Researcher: What is the target, and where does the binder sit on it?

Modeller: It is a DUF1508 domain-containing protein from Staphylococcus, possibly just one domain of it. The binder, a nanobody, lies across beta strands and nearby loops that mix hydrophobic and polar side chains. Every structure and binding effect here is a prediction, not an experimental finding.

Researcher: The target sequence is: MYARASIEKSFYILNHGKEYKIDLINADDSKDLDYDYYAVAYRDGVNKSVGADSVREAESKANEAVDLVMDALNEK

The starting nanobody is: EVQLAESGGGLVEPGGSLRLSCAASGRTFSNLDMGWGRQAPGKQRELVATILPFGLTFYVDSVKGRFTISRDNAKNTVYLQMNSLKPEDTAVYYCNAQDLTYSRGSPDSWGQGTQVTVSS

Numbering runs sequentially along each chain, not by an antibody scheme, and all swaps are in the binder. What would you expect from F54L in CDR2?

Modeller: Expect weaker binding. Binder F54 rests in a hydrophobic patch of target A5, I25, A27 and L33. With leucine there is no reliable pose, perhaps because it fills the patch less well.

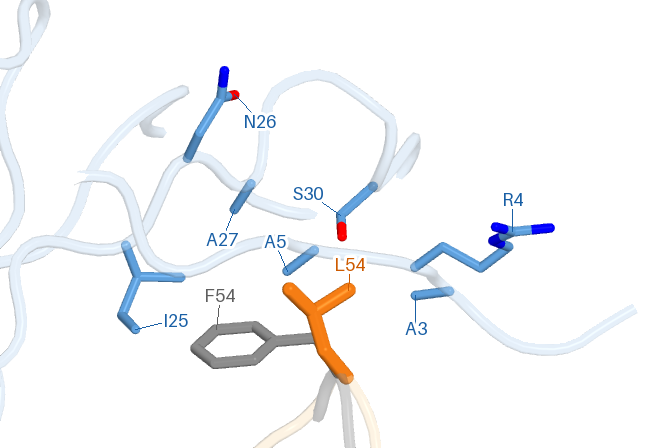
F54L overlaid on the starting pose near target A5, I25 and A27, with the old side chain gray, the new one orange and target residues blue. Throughout, dashed lines are the polar contacts of just the one model drawn; some don't hold up in repeat predictions, and the text doesn't count them.

Researcher: Does S30G in CDR1 bind more or less avidly than the parent sequence, our best so far?

Modeller: About equally, by prediction, so the parent stays. Glycine removes the side chain that meets target D32, where serine makes a hydrogen bond. That contact may be dispensable, though the candidate's placement is uncertain.

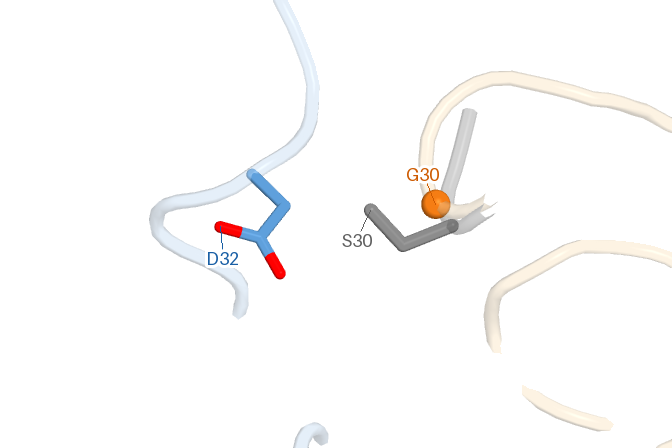
S30G beside target D32.

Researcher: Is F54N/F58W/Y59N likely to gain or lose affinity?

Modeller: It is predicted to lose affinity, and has no dependable pose. Asparagine offers a polar group to the hydrophobic patch, while tryptophan may crowd target V40, Y42 and N47, where binder F58 lies. Binder Y59 has no steady contact to lose.

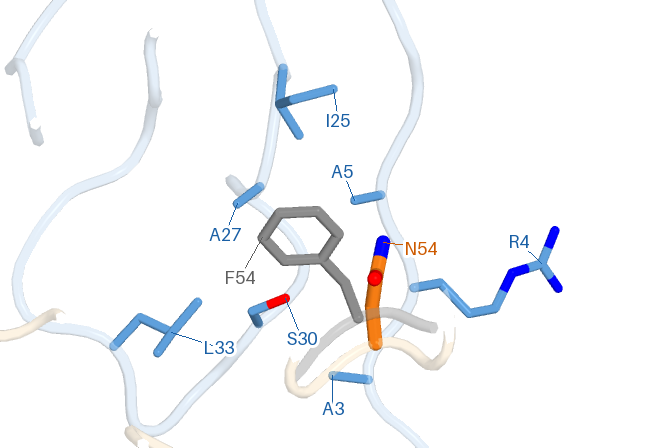
F54N overlaid near target A5, I25 and L33.

Researcher: What would you expect from D33T/L100W/R104E?

Modeller: Expect weaker binding. Binder D33 hydrogen-bonds to target N47, while in CDR3, L100 meets target Y38 and R104 forms a salt bridge with target E64. Reversing that charge could cause repulsion, but the new pose is unresolved and no swap is isolated.

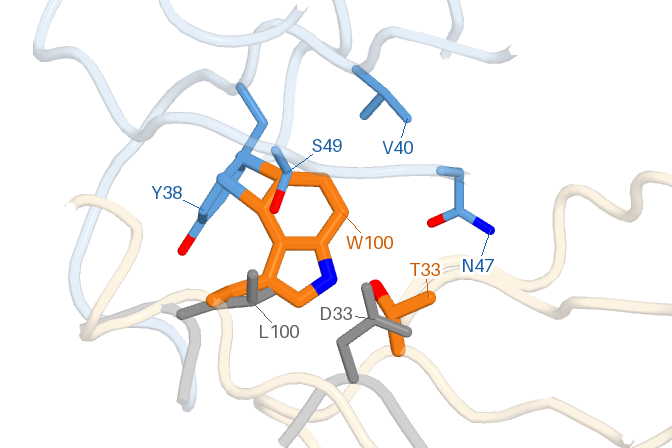
L100W and D33T near target Y38 and N47.

Researcher: Does N31M/T101S/R104P bind more or less avidly?

Modeller: Less avidly in the model, with no settled placement. Binder N31 hydrogen-bonds to the backbone of target D32 and L33, and binder T101 touches target D34. Methionine lacks asparagine's amide, and proline cannot keep the salt bridge, so either could contribute.

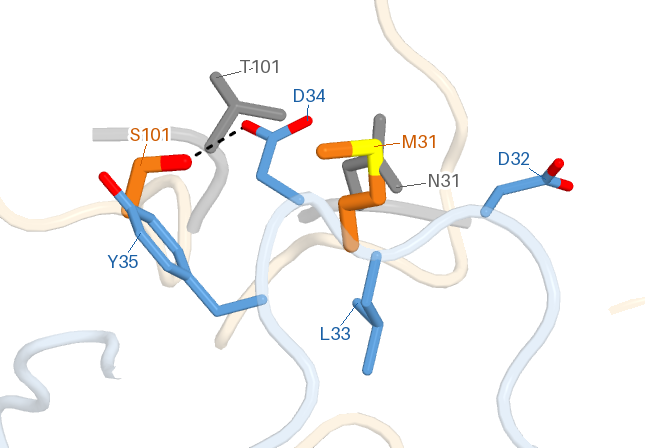
N31M and T101S along target D32, L33, D34 and Y35.

Researcher: Assess whether Q98M/T101Y/R104K gains or loses affinity.

Modeller: A loss is predicted. Lysine keeps the positive charge, but methionine is a poor substitute in binder Q98's hydrogen bond to target K48, and tyrosine adds bulk near target D34. Without a trustworthy pose, these are only possible causes.

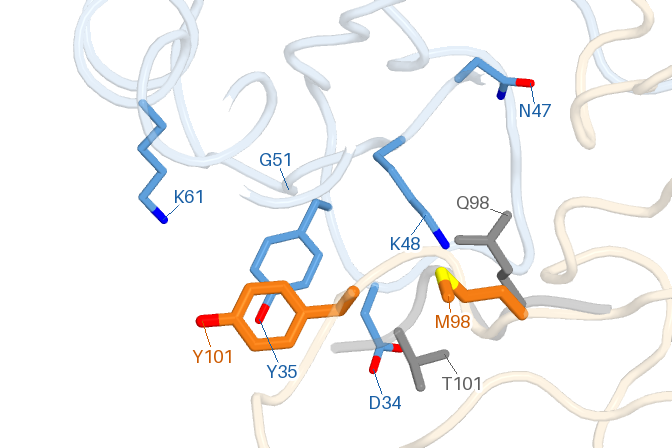
T101Y and Q98M overlaid near target D34, Y35 and K48.

Researcher: What should I expect from P53E?

Modeller: Expect weaker binding. This CDR2 proline only grazes target A3 and L33, and the candidate cannot be placed reliably, so contacts explain little. Proline's rigid ring may hold the loop in shape.

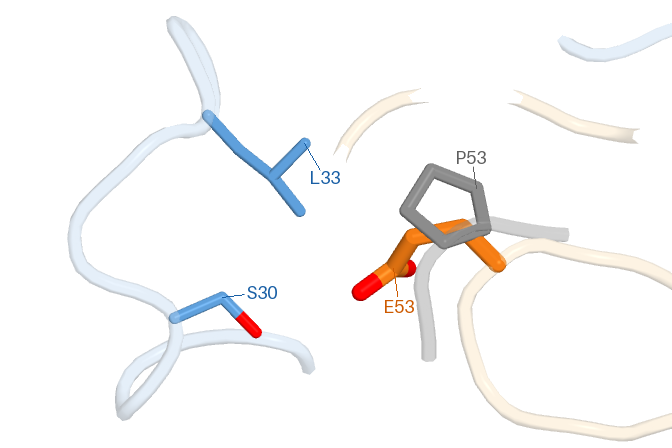
P53E near target S30 and L33.

Researcher: Is T50F/L52N/F58W a more or less avid binder?

Modeller: Less avid, by prediction, and its pose is uncertain. Binder T50 loses the hydroxyl available to target N47, binder L52 turns polar beside target V40, and position 58 grows. Any of these might spoil the fit against the strands.

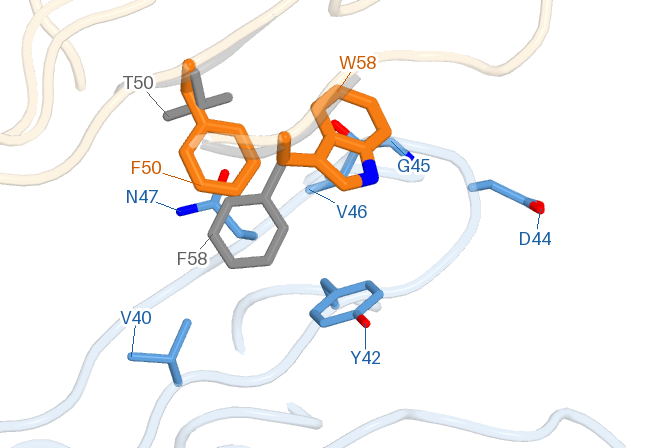
F58W and T50F overlaid near target V40, Y42 and N47.

Researcher: Would L56M/D99E/L100M gain or lose affinity?

Modeller: It is predicted to gain, and becomes the parent sequence. Where binder L56 only brushes target D23 and I25, M56 settles against both and reaches I7, plausibly through its longer, flexible side chain. Binder M100 touches target L33 and Y38 but lacks L100's backbone hydrogen bond to Y38. Position 99 has no steady contact either way.

The pose also shifts: binder T101 meets target Y38, while binder S30 and N31 lose their hydrogen bonds to target D32. No single swap can take the credit.

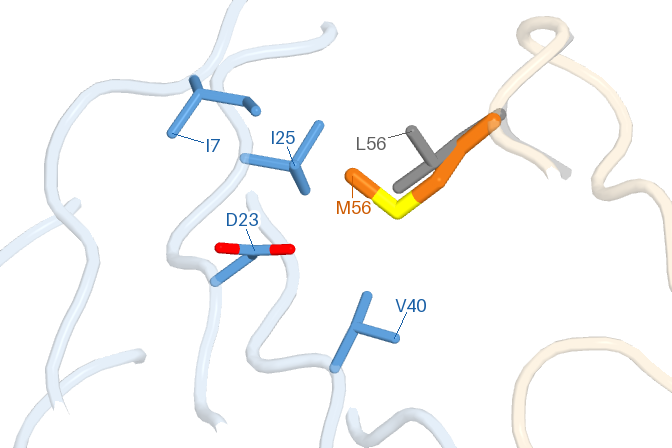
L56M among target I7, D23, I25 and V40.

Researcher: What would you expect from L52H/P53F/F54E?

Modeller: Expect much weaker binding, with no clear pose. In the parent, these residues cover target V40, L33, A5 and I25. Burying a charge on that nonpolar surface is probably costly, as may be losing the proline.

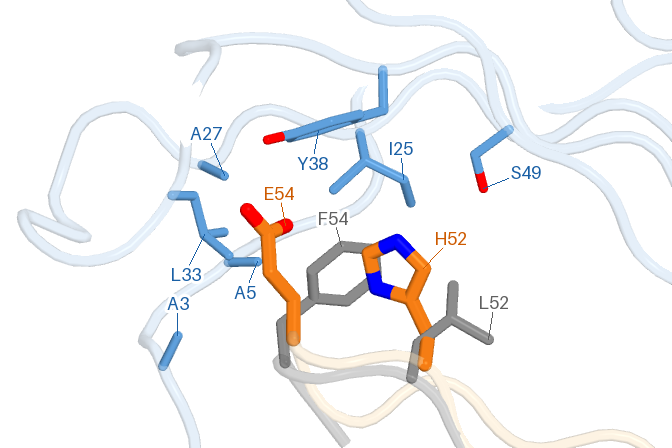
F54E and L52H overlaid near target A5, I25, L33 and Y38.

Researcher: Does P53T bind more or less avidly?

Modeller: Far less avidly, the model says. Binder P53 now leans on target L33, and threonine leaves the pose unresolved. This fits a role for proline in shaping CDR2.

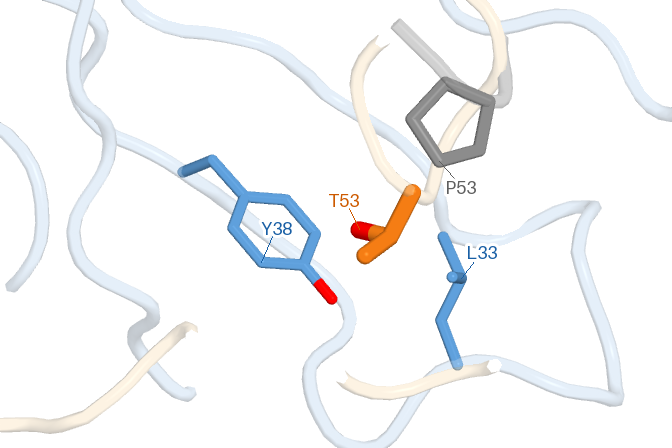
P53T near target L33 and Y38.

Researcher: Assess F54M/T101V/R104F for a gain or loss of affinity.

Modeller: A large loss is predicted, without a reliable pose. The swaps remove the ring against target A5 and I25, a hydroxyl near target Y35, Y38 and V50, and a salt bridge, now with target D71. Their costs cannot be separated.

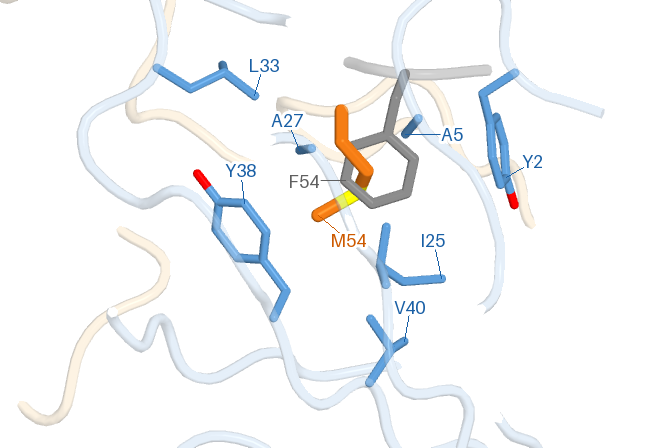
F54M near target A5, I25 and L33.

Researcher: What would you expect from D33E in CDR1?

Modeller: Expect much stronger binding, and this becomes the parent sequence. Both acids hydrogen-bond to target N47, so glutamate's extra carbon may allow a more comfortable geometry. Binder S30 regains its bond to target D32, but binder Q98 loses its bond to target K48, and some packing goes too. The contacts alone don't explain so large a gain.

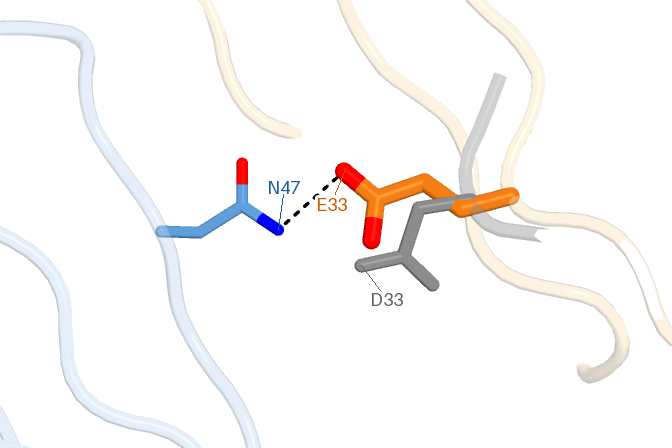
D33E beside target N47.

Researcher: Does F58I/Y59E/T101A bind more or less avidly?

Modeller: Far less avidly, by prediction. Binder I58 keeps target Y42 and N47 but no longer reaches V40, and position 59 loses its backbone hydrogen bond to Y42. Binder A101 gains a backbone bond to target S49, yet that and gains elsewhere apparently cannot compensate.

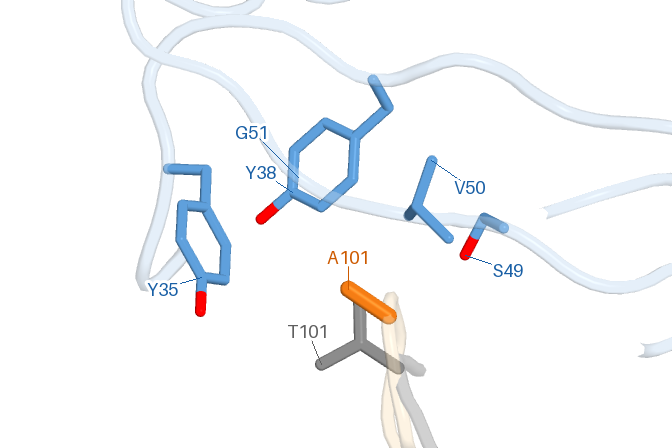
T101A among target Y35, Y38, S49 and V50.

Researcher: Is Q98H likely to gain or lose affinity?

Modeller: It is predicted to lose a great deal, and its placement is doubtful. Binder Q98 has no steady target contact in this parent, so contacts offer no explanation. An effect on CDR3's shape is possible.

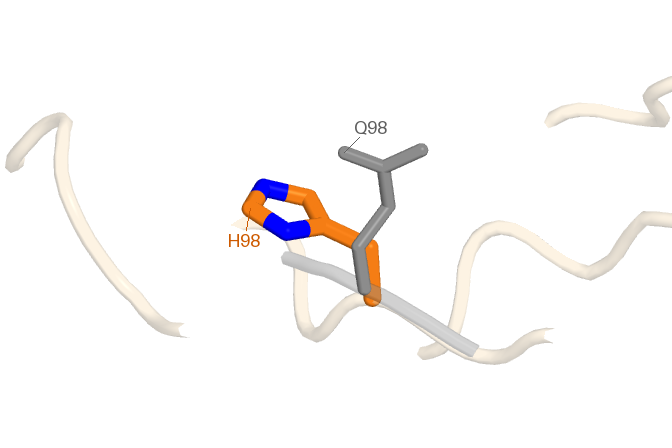
Q98H overlaid on the parent's pose, with no target residue close enough to draw.

Researcher: What should I expect from F54L/M56L/M100H?

Modeller: Expect much weaker binding, with no settled pose. Binder F54 and M56 together cover target A3, A5, I7, D23, I25 and L33, and leucines may reach less of that surface. Histidine also puts a more polar group against target Y38.

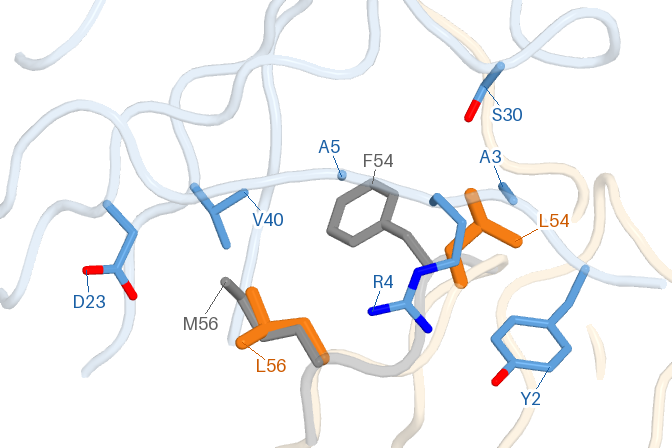
F54L and M56L overlaid near target A3, A5 and D23.

Researcher: Does S30F/F54W/P107K bind more or less avidly?

Modeller: More avidly in the model, making it the parent sequence. Binder W54 keeps target A3, A5, I25 and L33 and adds Y38. Binder F30 trades a hydrogen bond for packing against target A3 and D32, while position 107 still has no steady contact. Binder N31 gains a bond to target D34, and binder M56 loses target I25. Broader aromatic coverage may help, but no swap is isolated.

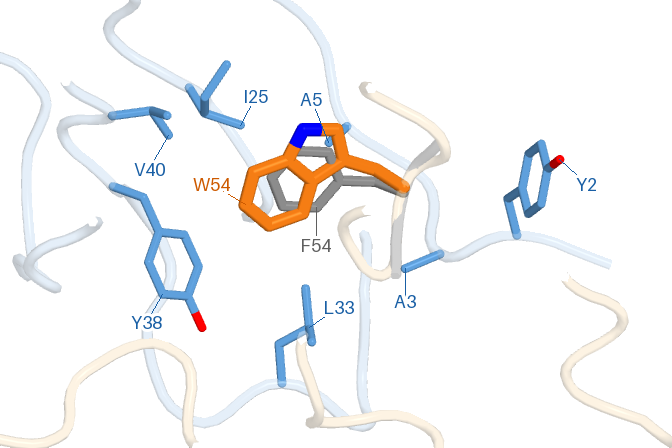
F54W among target A3, A5, I25, L33 and Y38.

Researcher: On this parent, would P53T gain or lose affinity?

Modeller: It is predicted to lose. Threonine keeps the backbone hydrogen bond to target A3 and the contact with L33, and even adds packing against A3. Local contacts don't explain the loss, which again suggests that proline's rigidity matters.

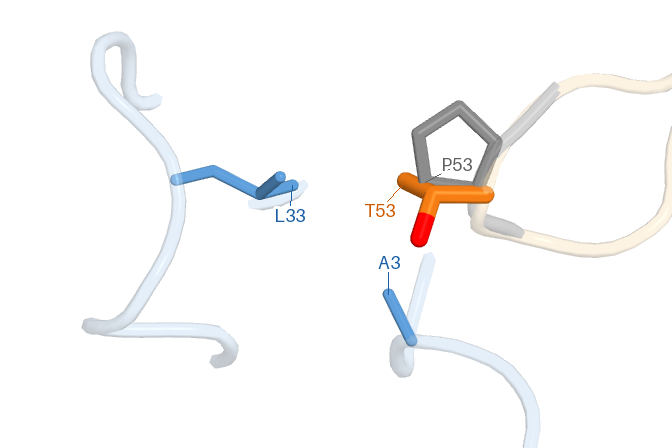
P53T beside target A3 and L33.

Researcher: What would you expect from G55D?

Modeller: Expect weaker binding. Binder G55 skims target Y2, whereas aspartate finds no steady partner. Binder F30 picks up target M1, but binder I51 and M56 lose target Y2 and D23 respectively, and binder P53 loses its backbone bond to target A3. A side chain here may distort CDR2.

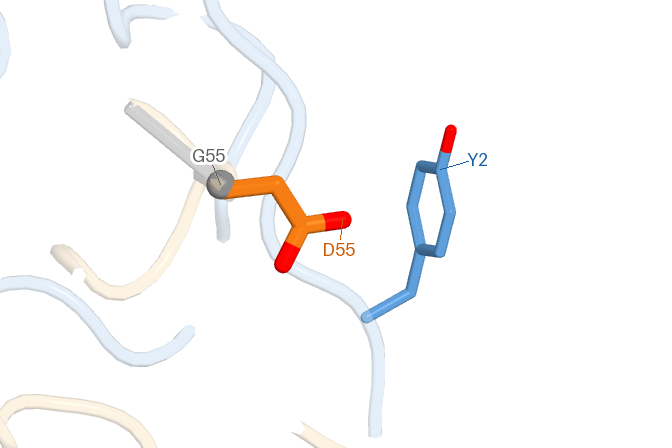
G55D near target Y2.

Researcher: Which design is best overall?

Modeller: The one carrying S30F/D33E/F54W/L56M/D99E/L100M/P107K, which has a confidently modelled interface and is predicted to bind far better than the start. Its sequence is: EVQLAESGGGLVEPGGSLRLSCAASGRTFFNLEMGWGRQAPGKQRELVATILPWGMTFYVDSVKGRFTISRDNAKNTVYLQMNSLKPEDTAVYYCNAQEMTYSRGSKDSWGQGTQVTVSS

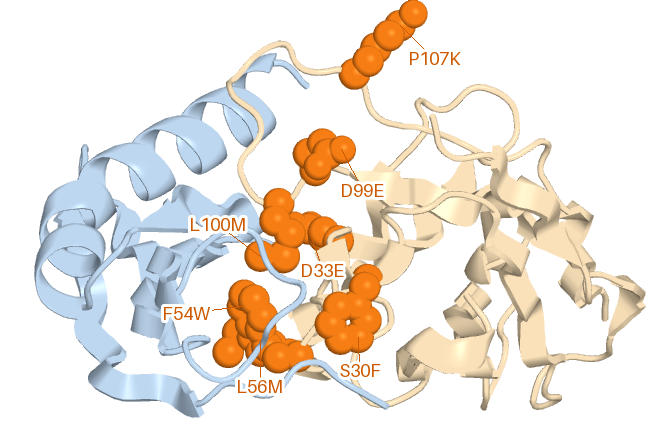
The final complex, with the target pale blue, the binder pale orange and side chains that differ from the start as orange spheres.

Researcher: So what does this target want from a binder?

Modeller: The predictions favor a hydrophobic CDR2: a large aromatic at 54 over target A3, A5, I25, L33 and Y38, methionine at 56 reaching target I7, and L52 and F58 against target V40. Binder F30 extends the coverage to target A3 and D32, while binder M100 and T101 meet target Y38. Target N47 suits hydrogen-bonding partners, namely binder T50 and especially E33, the only gain traced to a single swap.

They favor keeping binder P53, G55 and Q98, possibly for loop shape, and avoiding smaller or polar side chains at 54. Candidates that replace binder L52, F58, T101 or R104 also fare worse, though always with other swaps alongside.